# Reading a Charged Helical Surface: A Nanobody Against a DUF892 Family Protein

The target is a bacterial DUF892 family protein, and the site is a set of helices crowded with charge. Acidic residues (E28, E35, E61, E69, E72) sit among basic ones (R39, R42, R47, R49), with only a few uncharged side chains, such as A38, L43 and M75, between them. A binder here has to place its charges beside opposite ones and still find something nonpolar to cover.

The binder is a nanobody, a single antibody domain that makes contact mainly through three loops, CDR1, CDR2 and CDR3, helped here by the framework between them. Residues are numbered sequentially along each chain. All structures and all effects on binding come from a structure prediction model's assessment of the interface, not from experiment.

Target sequence: MHDRHREHGPEKSAEAVSGIVKLRKMAEHWISHNEEHARAYRLWASRAREAGCEEPGEILEEIASEIAEQNERFMKIIHIIDSADRAD

Starting nanobody: QVQLVESGGGLVQPGGRLRLSCAASGFDFPRYGMQWYRQSPGTERELVAAINLIGDKADYGDSVKGRFTISRDNAKTTVYLEMNSLKPEDTATYYCSADVGRRQYWGRGTQVTVSS

A model of the two together, with the target as the first chain:
Amino acid sequence: MHDRHREHGPEKSAEAVSGIVKLRKMAEHWISHNEEHARAYRLWASRAREAGCEEPGEILEEIASEIAEQNERFMKIIHIIDSADRAD
Amino acid sequence: QVQLVESGGGLVQPGGRLRLSCAASGFDFPRYGMQWYRQSPGTERELVAAINLIGDKADYGDSVKGRFTISRDNAKTTVYLEMNSLKPEDTATYYCSADVGRRQYWGRGTQVTVSS
């Protein structure tokens, strides 16, 4: 028996929709959390430079910049999810 | 293209107040943390303040904590630095900064001079 819902594909299950909504929320959370870490690394980079530890300070600034780039990837996840919702 | 333009610097007396602004363009401003740095001749640059994406959490350099307040207006794509109880030691060029696409962008800076 061919079910019309099978051929057209049913709308996403309640579990799948819940998972996508949760992923979007987690990505927002990860962005916020990563920003907190990046801020801490910039603060400690500044403190390291003041204490004469120039190279550790430079490394901490680099880590903060890498976190900012990582967050751009999380923003891409959110954009993809939002675009799929608009297409529906 | 990312642009950061600081304004609001000037000459003030010790104990005075000043408010700096940084107009940002060329990137999705509400998605990025923002920072203020300062540098005096003969010194290394120093973190003054940093603010998160939505503006509800901030960190301050040890020498300015309790006197300076960073804030942002995401609708105006602008970050601010409210400076109170200014001291001669606060004399510096103040720079707005953001990390966008693995690059740290800087404005040209605005001069703050605290002197009698």

Each trial is compared with the reference, the best design so far.

## Trial 1: A58G

A58 lies in CDR2 and only grazes target R39. The mutation trims its methyl group to a hydrogen.

The modelled interaction is essentially unchanged, and the reference stays as it was. G58 grazes R39 just as alanine did. So small a change at the edge of the contact probably has little to act on.

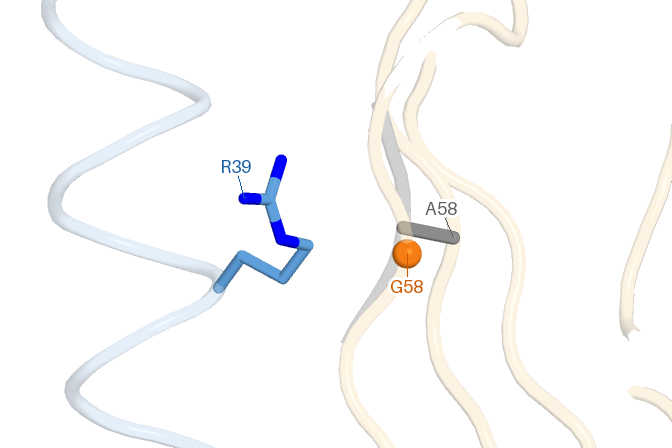
Close-up of A58G beside target R39, with the old side chain in gray, the new one in orange and the target's residues in blue. Dashes in these pictures mark polar contacts in a single prediction; only those that persist from model to model count as bonds in the text.

## Trial 2: R31I

Binder R31, in CDR1, packs against target M75 but also sits close to target R24, which carries the same positive charge. The mutation puts a nonpolar isoleucine there.

The modelled interaction gets stronger, and R31I joins the reference. I31 keeps the contact with M75 while the like-charge clash with R24 disappears, which is the likely reason for the gain.

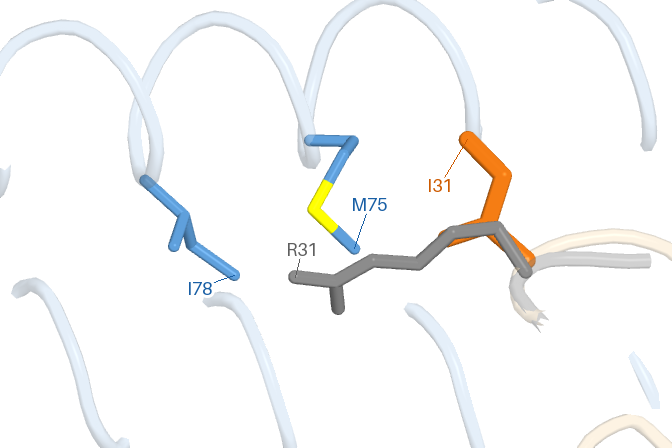
Close-up of R31I near target M75 and I78.

## Trial 3: Q35W and R102S

Two mutations arrive together. Q35, in CDR1, packs on target R42. R102, in CDR3, lies against target E66 and E69 and forms a salt bridge with E69.

The modelled interaction gets far weaker, so the reference stands. The model no longer settles on a placement for either new residue, leaving no contacts to interpret. Losing the salt bridge may contribute, but the pair cannot be separated here.

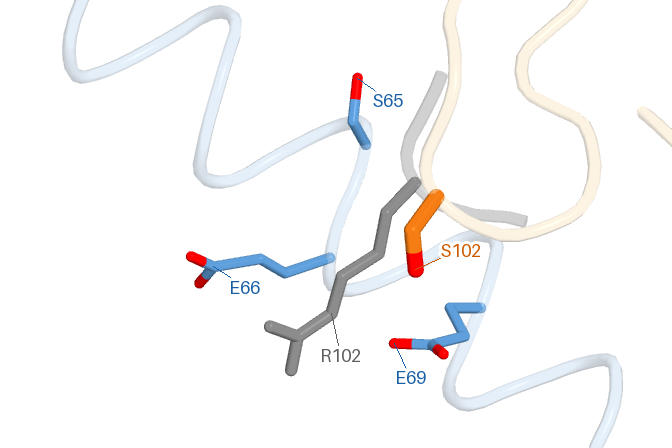
Close-up of R102S, laid onto the earlier design's pose, with target S65, E66 and E69.

## Trial 4: L53R and R102S

R102S returns with a different partner. L53, in CDR2, packs its nonpolar side chain on target E35, while R102 has the acidic contacts just described.

This time the modelled interaction gets far stronger, and both mutations enter the reference. R53 packs on target E35 and M75, and its backbone hydrogen-bonds to E35. S102 keeps a hydrogen bond to E69. Arginine's positive charge plausibly suits this acidic neighborhood better than leucine does, though neither mutation was tested alone.

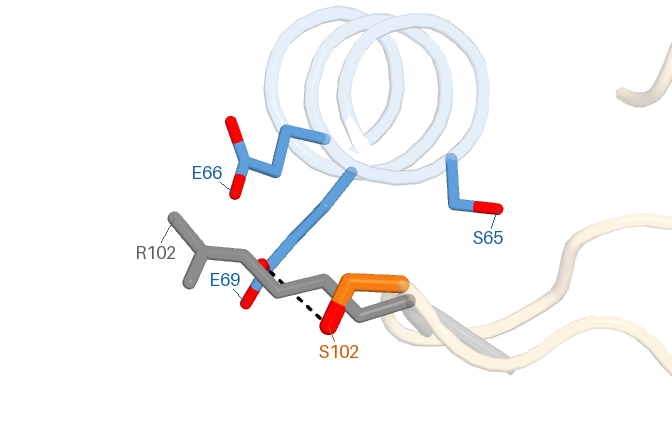
Close-up of R102S with target S65, E66 and E69.

## Trial 5: I31K and R53Y

Both positions have changed before. In the reference, binder I31 packs on target M75, and R53 contacts target E35 and M75.

The modelled interaction gets far weaker, and neither mutation is kept. K31 still reaches M75. Y53 packs on target I31 and M75 but loses the backbone hydrogen bond to E35, and S102 loses its contacts with E69. Tyrosine's lack of positive charge is one plausible cause; the lysine may share the blame.

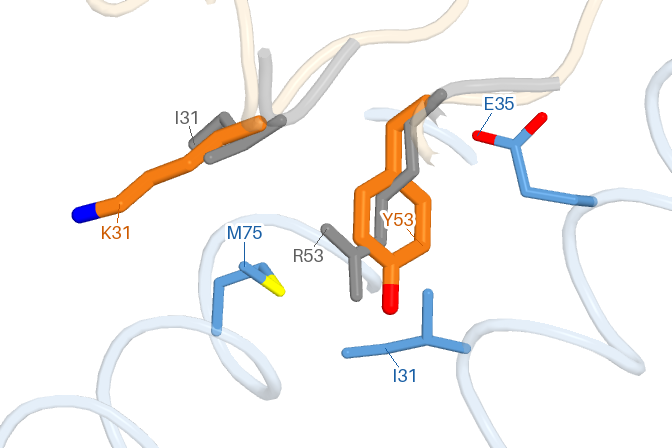
Close-up of R53Y and I31K with target I31, E35 and M75.

## Trial 6: V100N

V100, in CDR3, makes only slight contact with target E72. The mutation replaces a nonpolar side chain with a polar one of similar size.

The modelled interaction gets far weaker, and valine stays. The model finds no dependable placement for N100. So slight a contact does not explain so large a loss; perhaps this position simply favors a nonpolar side chain.

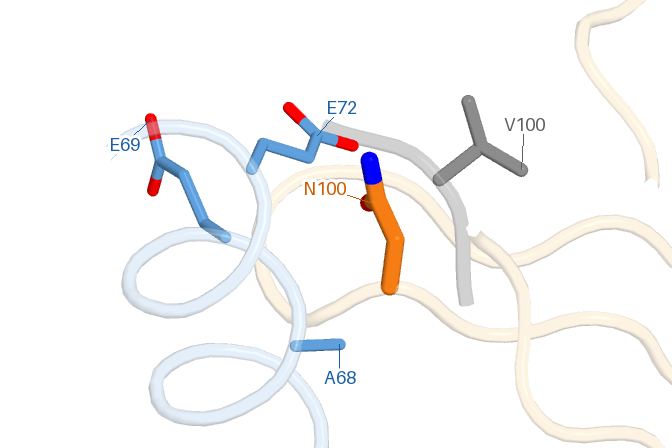
Close-up of V100N, laid onto the earlier design's pose, with target A68, E69 and E72.

## Trial 7: A50Q and N52Q

Both residues belong to CDR2. A50 packs on target R39, and N52 packs on target E35. Glutamine is larger than either.

The modelled interaction gets far weaker, and the reference is unchanged. Yet the contacts look richer: Q50 hydrogen-bonds to R42 and to the backbone of R39, while Q52 hydrogen-bonds to R39. The contacts therefore don't explain the loss. Extra bulk in a close-packed spot is a possible reason.

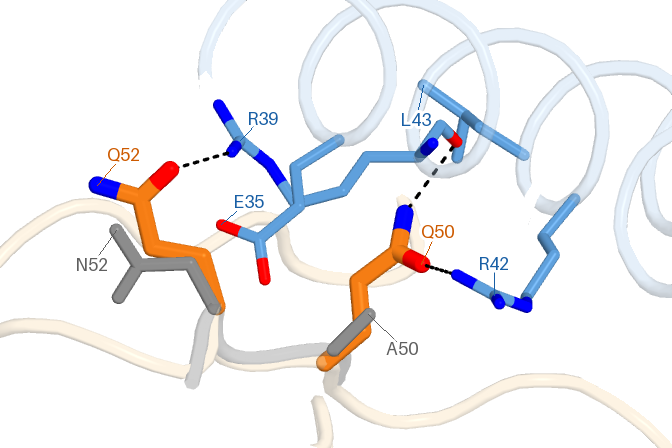
Close-up of N52Q and A50Q with target E35, R39, R42 and L43.

## Trial 8: G33S

G33, in CDR1, barely meets target E35. Serine adds a small hydroxyl group.

The modelled interaction holds level, so the mutation is not carried forward. S33 does gain a hydrogen bond to E35, and binder Y37 now packs on target E61. One small polar contact may be worth little on its own.

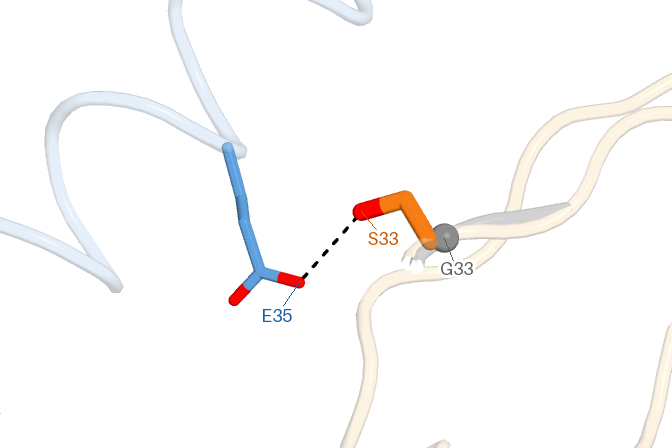
Close-up of G33S beside target E35.

## Trial 9: G33S and Q35W

The same serine is now joined by tryptophan at position 35, where glutamine packs on target R42.

The modelled interaction gets stronger, and both mutations enter the reference. W35 spreads over target A38, R39 and R42, and S33 again hydrogen-bonds to E35. Because G33S alone changed little against this same reference, the gain appears to depend on the tryptophan, whose broad aromatic surface can cover more of the target.

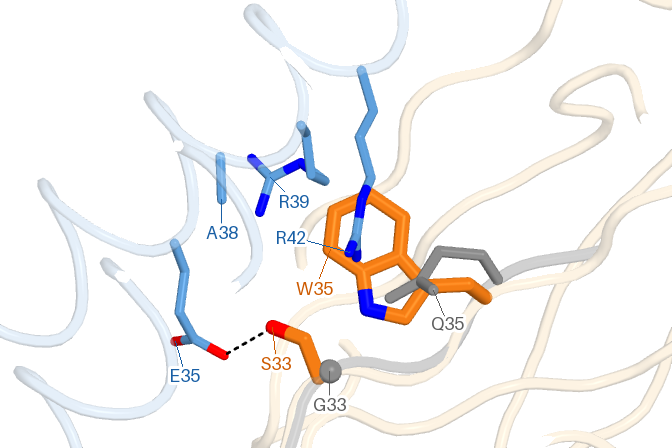
Close-up of Q35W and G33S with target E35, A38, R39 and R42.

## Trial 10: R53N and D59E

In the reference, R53 now also forms a salt bridge with target E28, besides its contacts with E35 and M75. D59, also in CDR2, packs on target R39 and forms a salt bridge with it. Asparagine removes the first charge; glutamate keeps the second on a longer side chain.

The modelled interaction gets far weaker, and the reference stands. Neither new residue is placed reliably. Loss of arginine's charge beside the acidic residues is a likely contributor, but the pair hides its share.

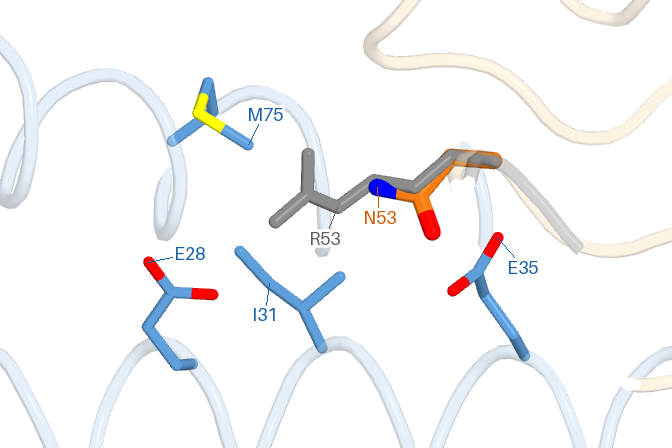
Close-up of R53N, laid onto the earlier design's pose, with target E28, I31, E35 and M75.

## Trial 11: V100R

V100 still only skims target E72. Arginine offers that glutamate an opposite charge.

The modelled interaction gets far weaker, and valine remains. R100 does form the salt bridge with E72, but Y37 loses its hydrogen bond to target R42 and its packing on E61. The new bond apparently does not repay the cost of a large, charged side chain here.

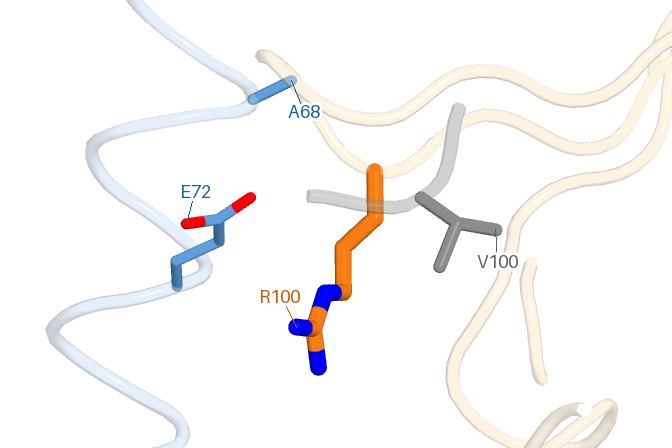
Close-up of V100R, with the old binder laid onto the new pose, near target A68 and E72.

## Trial 12: D28Q and S102K

D28, in CDR1, lightly touches target H79, and S102 lightly touches target E69.

The modelled interaction comes out about even, and the reference is kept. Q28 touches H79 as lightly as before, while K102 packs on E69. Both sites probably lie where contact is too light to matter much.

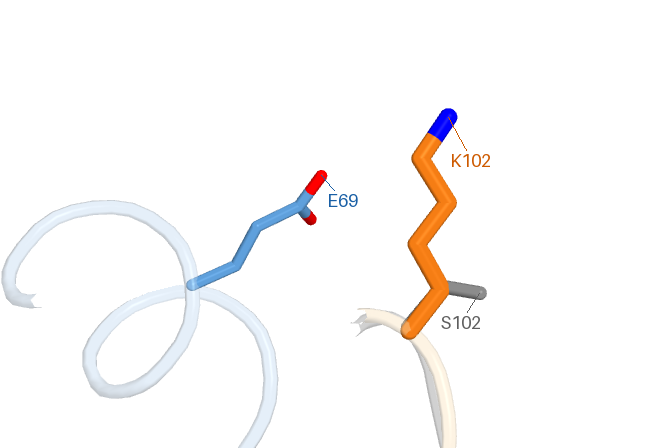
Close-up of S102K beside target E69.

## Trial 13: R53Q and D59N

The two CDR2 charges are tested again: R53, facing target E28 and E35, and D59, paired with target R39. Both replacements are polar but uncharged.

The modelled interaction gets far weaker, and neither is adopted. The model commits to no position for Q53 or N59. Removing two charges that face opposite ones is the natural suspect, without showing which matters more.

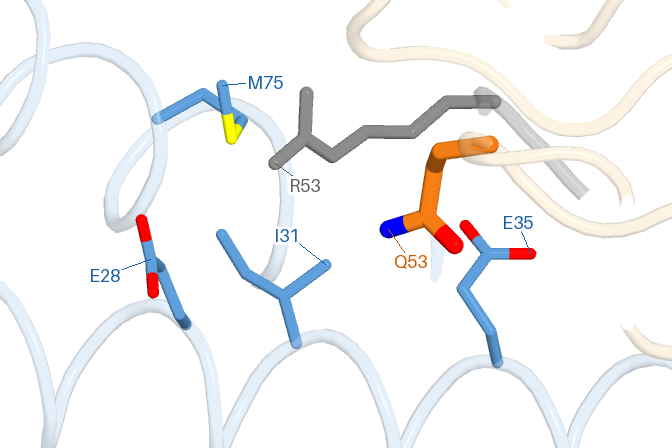
Close-up of R53Q with target E28, I31, E35 and M75.

## Trial 14: W35Q and Q104D

W35 covers target A38, R39 and R42. Q104, in CDR3, has faint contact with target R42, E61 and S65.

The modelled interaction gets weaker, and the reference holds. Q35 packs only on R42, D104 has no lasting contact, and Y37 loses its contacts with R42 and E61. The smaller, non-aromatic side chain at 35 probably covers too little, though Q104D may add to the loss.

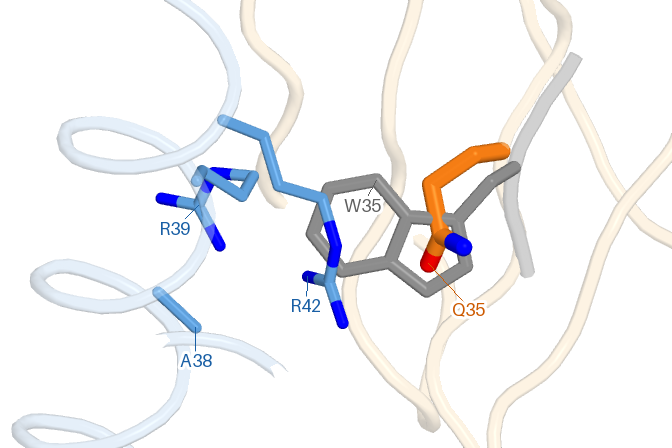
Close-up of W35Q with target A38, R39 and R42.

## Trial 15: R53N and D99V

R53N reappears, now with a mutation in CDR3. D99 forms a salt bridge with target R42, hydrogen-bonds to S65, and packs on S65 and A68.

The modelled interaction gets far weaker, and the reference is untouched. Neither replacement has a trustworthy placement. Valine cannot pair with R42's charge, a plausible part of the loss alongside the missing arginine.

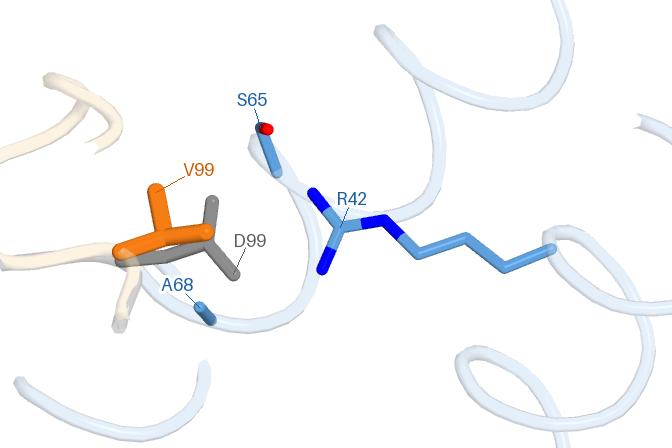
Close-up of D99V, laid onto the earlier design's pose, with target R42, S65 and A68.

## Trial 16: I31W and D99M

Binder I31 packs on target M75, and D99 has the contacts just listed. Both replacements are large and nonpolar.

The modelled interaction gets far weaker, and neither mutation is kept. Again, neither new side chain is placed with confidence. Methionine, like valine, leaves R42 without its charged partner, but the tryptophan may also contribute.

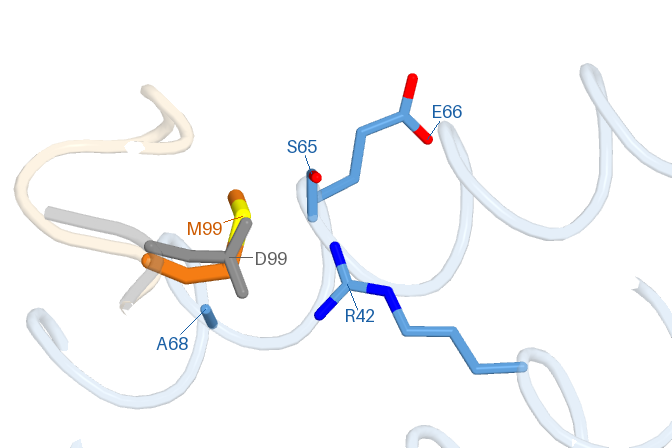
Close-up of D99M, laid onto the earlier design's pose, with target R42, S65, E66 and A68.

## The final design

The best design is the one from trial 9, carrying R31I, G33S, Q35W, L53R and R102S. Its modelled interaction is far stronger than that of the starting nanobody.

Final nanobody: QVQLVESGGGLVQPGGRLRLSCAASGFDFPIYSMWWYRQSPGTERELVAAINRIGDKADYGDSVKGRFTISRDNAKTTVYLEMNSLKPEDTATYYCSADVGSRQYWGRGTQVTVSS

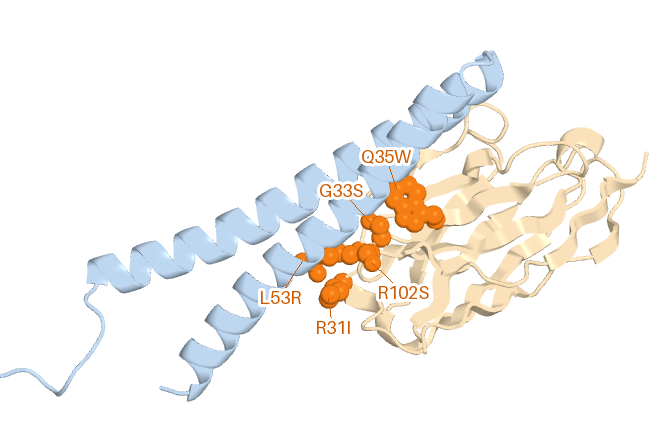
The whole final complex, with the target in pale blue, the binder in pale orange and the side chains that differ from the start as orange spheres.

## What this target wants from a binder

The predictions favor opposite charges in a few set places. Position 53 favors arginine near target E28 and E35; tyrosine, asparagine and glutamine all did worse there, though always alongside another mutation. Aspartates at 59 and 99, facing target R39 and R42, also look worth keeping, with the same caution.

Between the charges, nonpolar and aromatic surface helps. Position 35 favors tryptophan over target A38, R39 and R42, but context matters: it did poorly with R102S while 53 was still leucine. Position 31 favors isoleucine against M75 over an arginine close to target R24. Position 100 favors valine, the clearest warning of all, since asparagine and arginine each failed there alone.

Positions 33 and 58 tolerate small changes, and 28 and 102 tolerated a joint one. What to avoid is like charge near R24, uncharged replacements for the key charged residues, and, more tentatively, added bulk at 50 and 52. A new hydrogen bond or salt bridge is not proof of a better interface: several variants gained one and were still predicted to bind less well.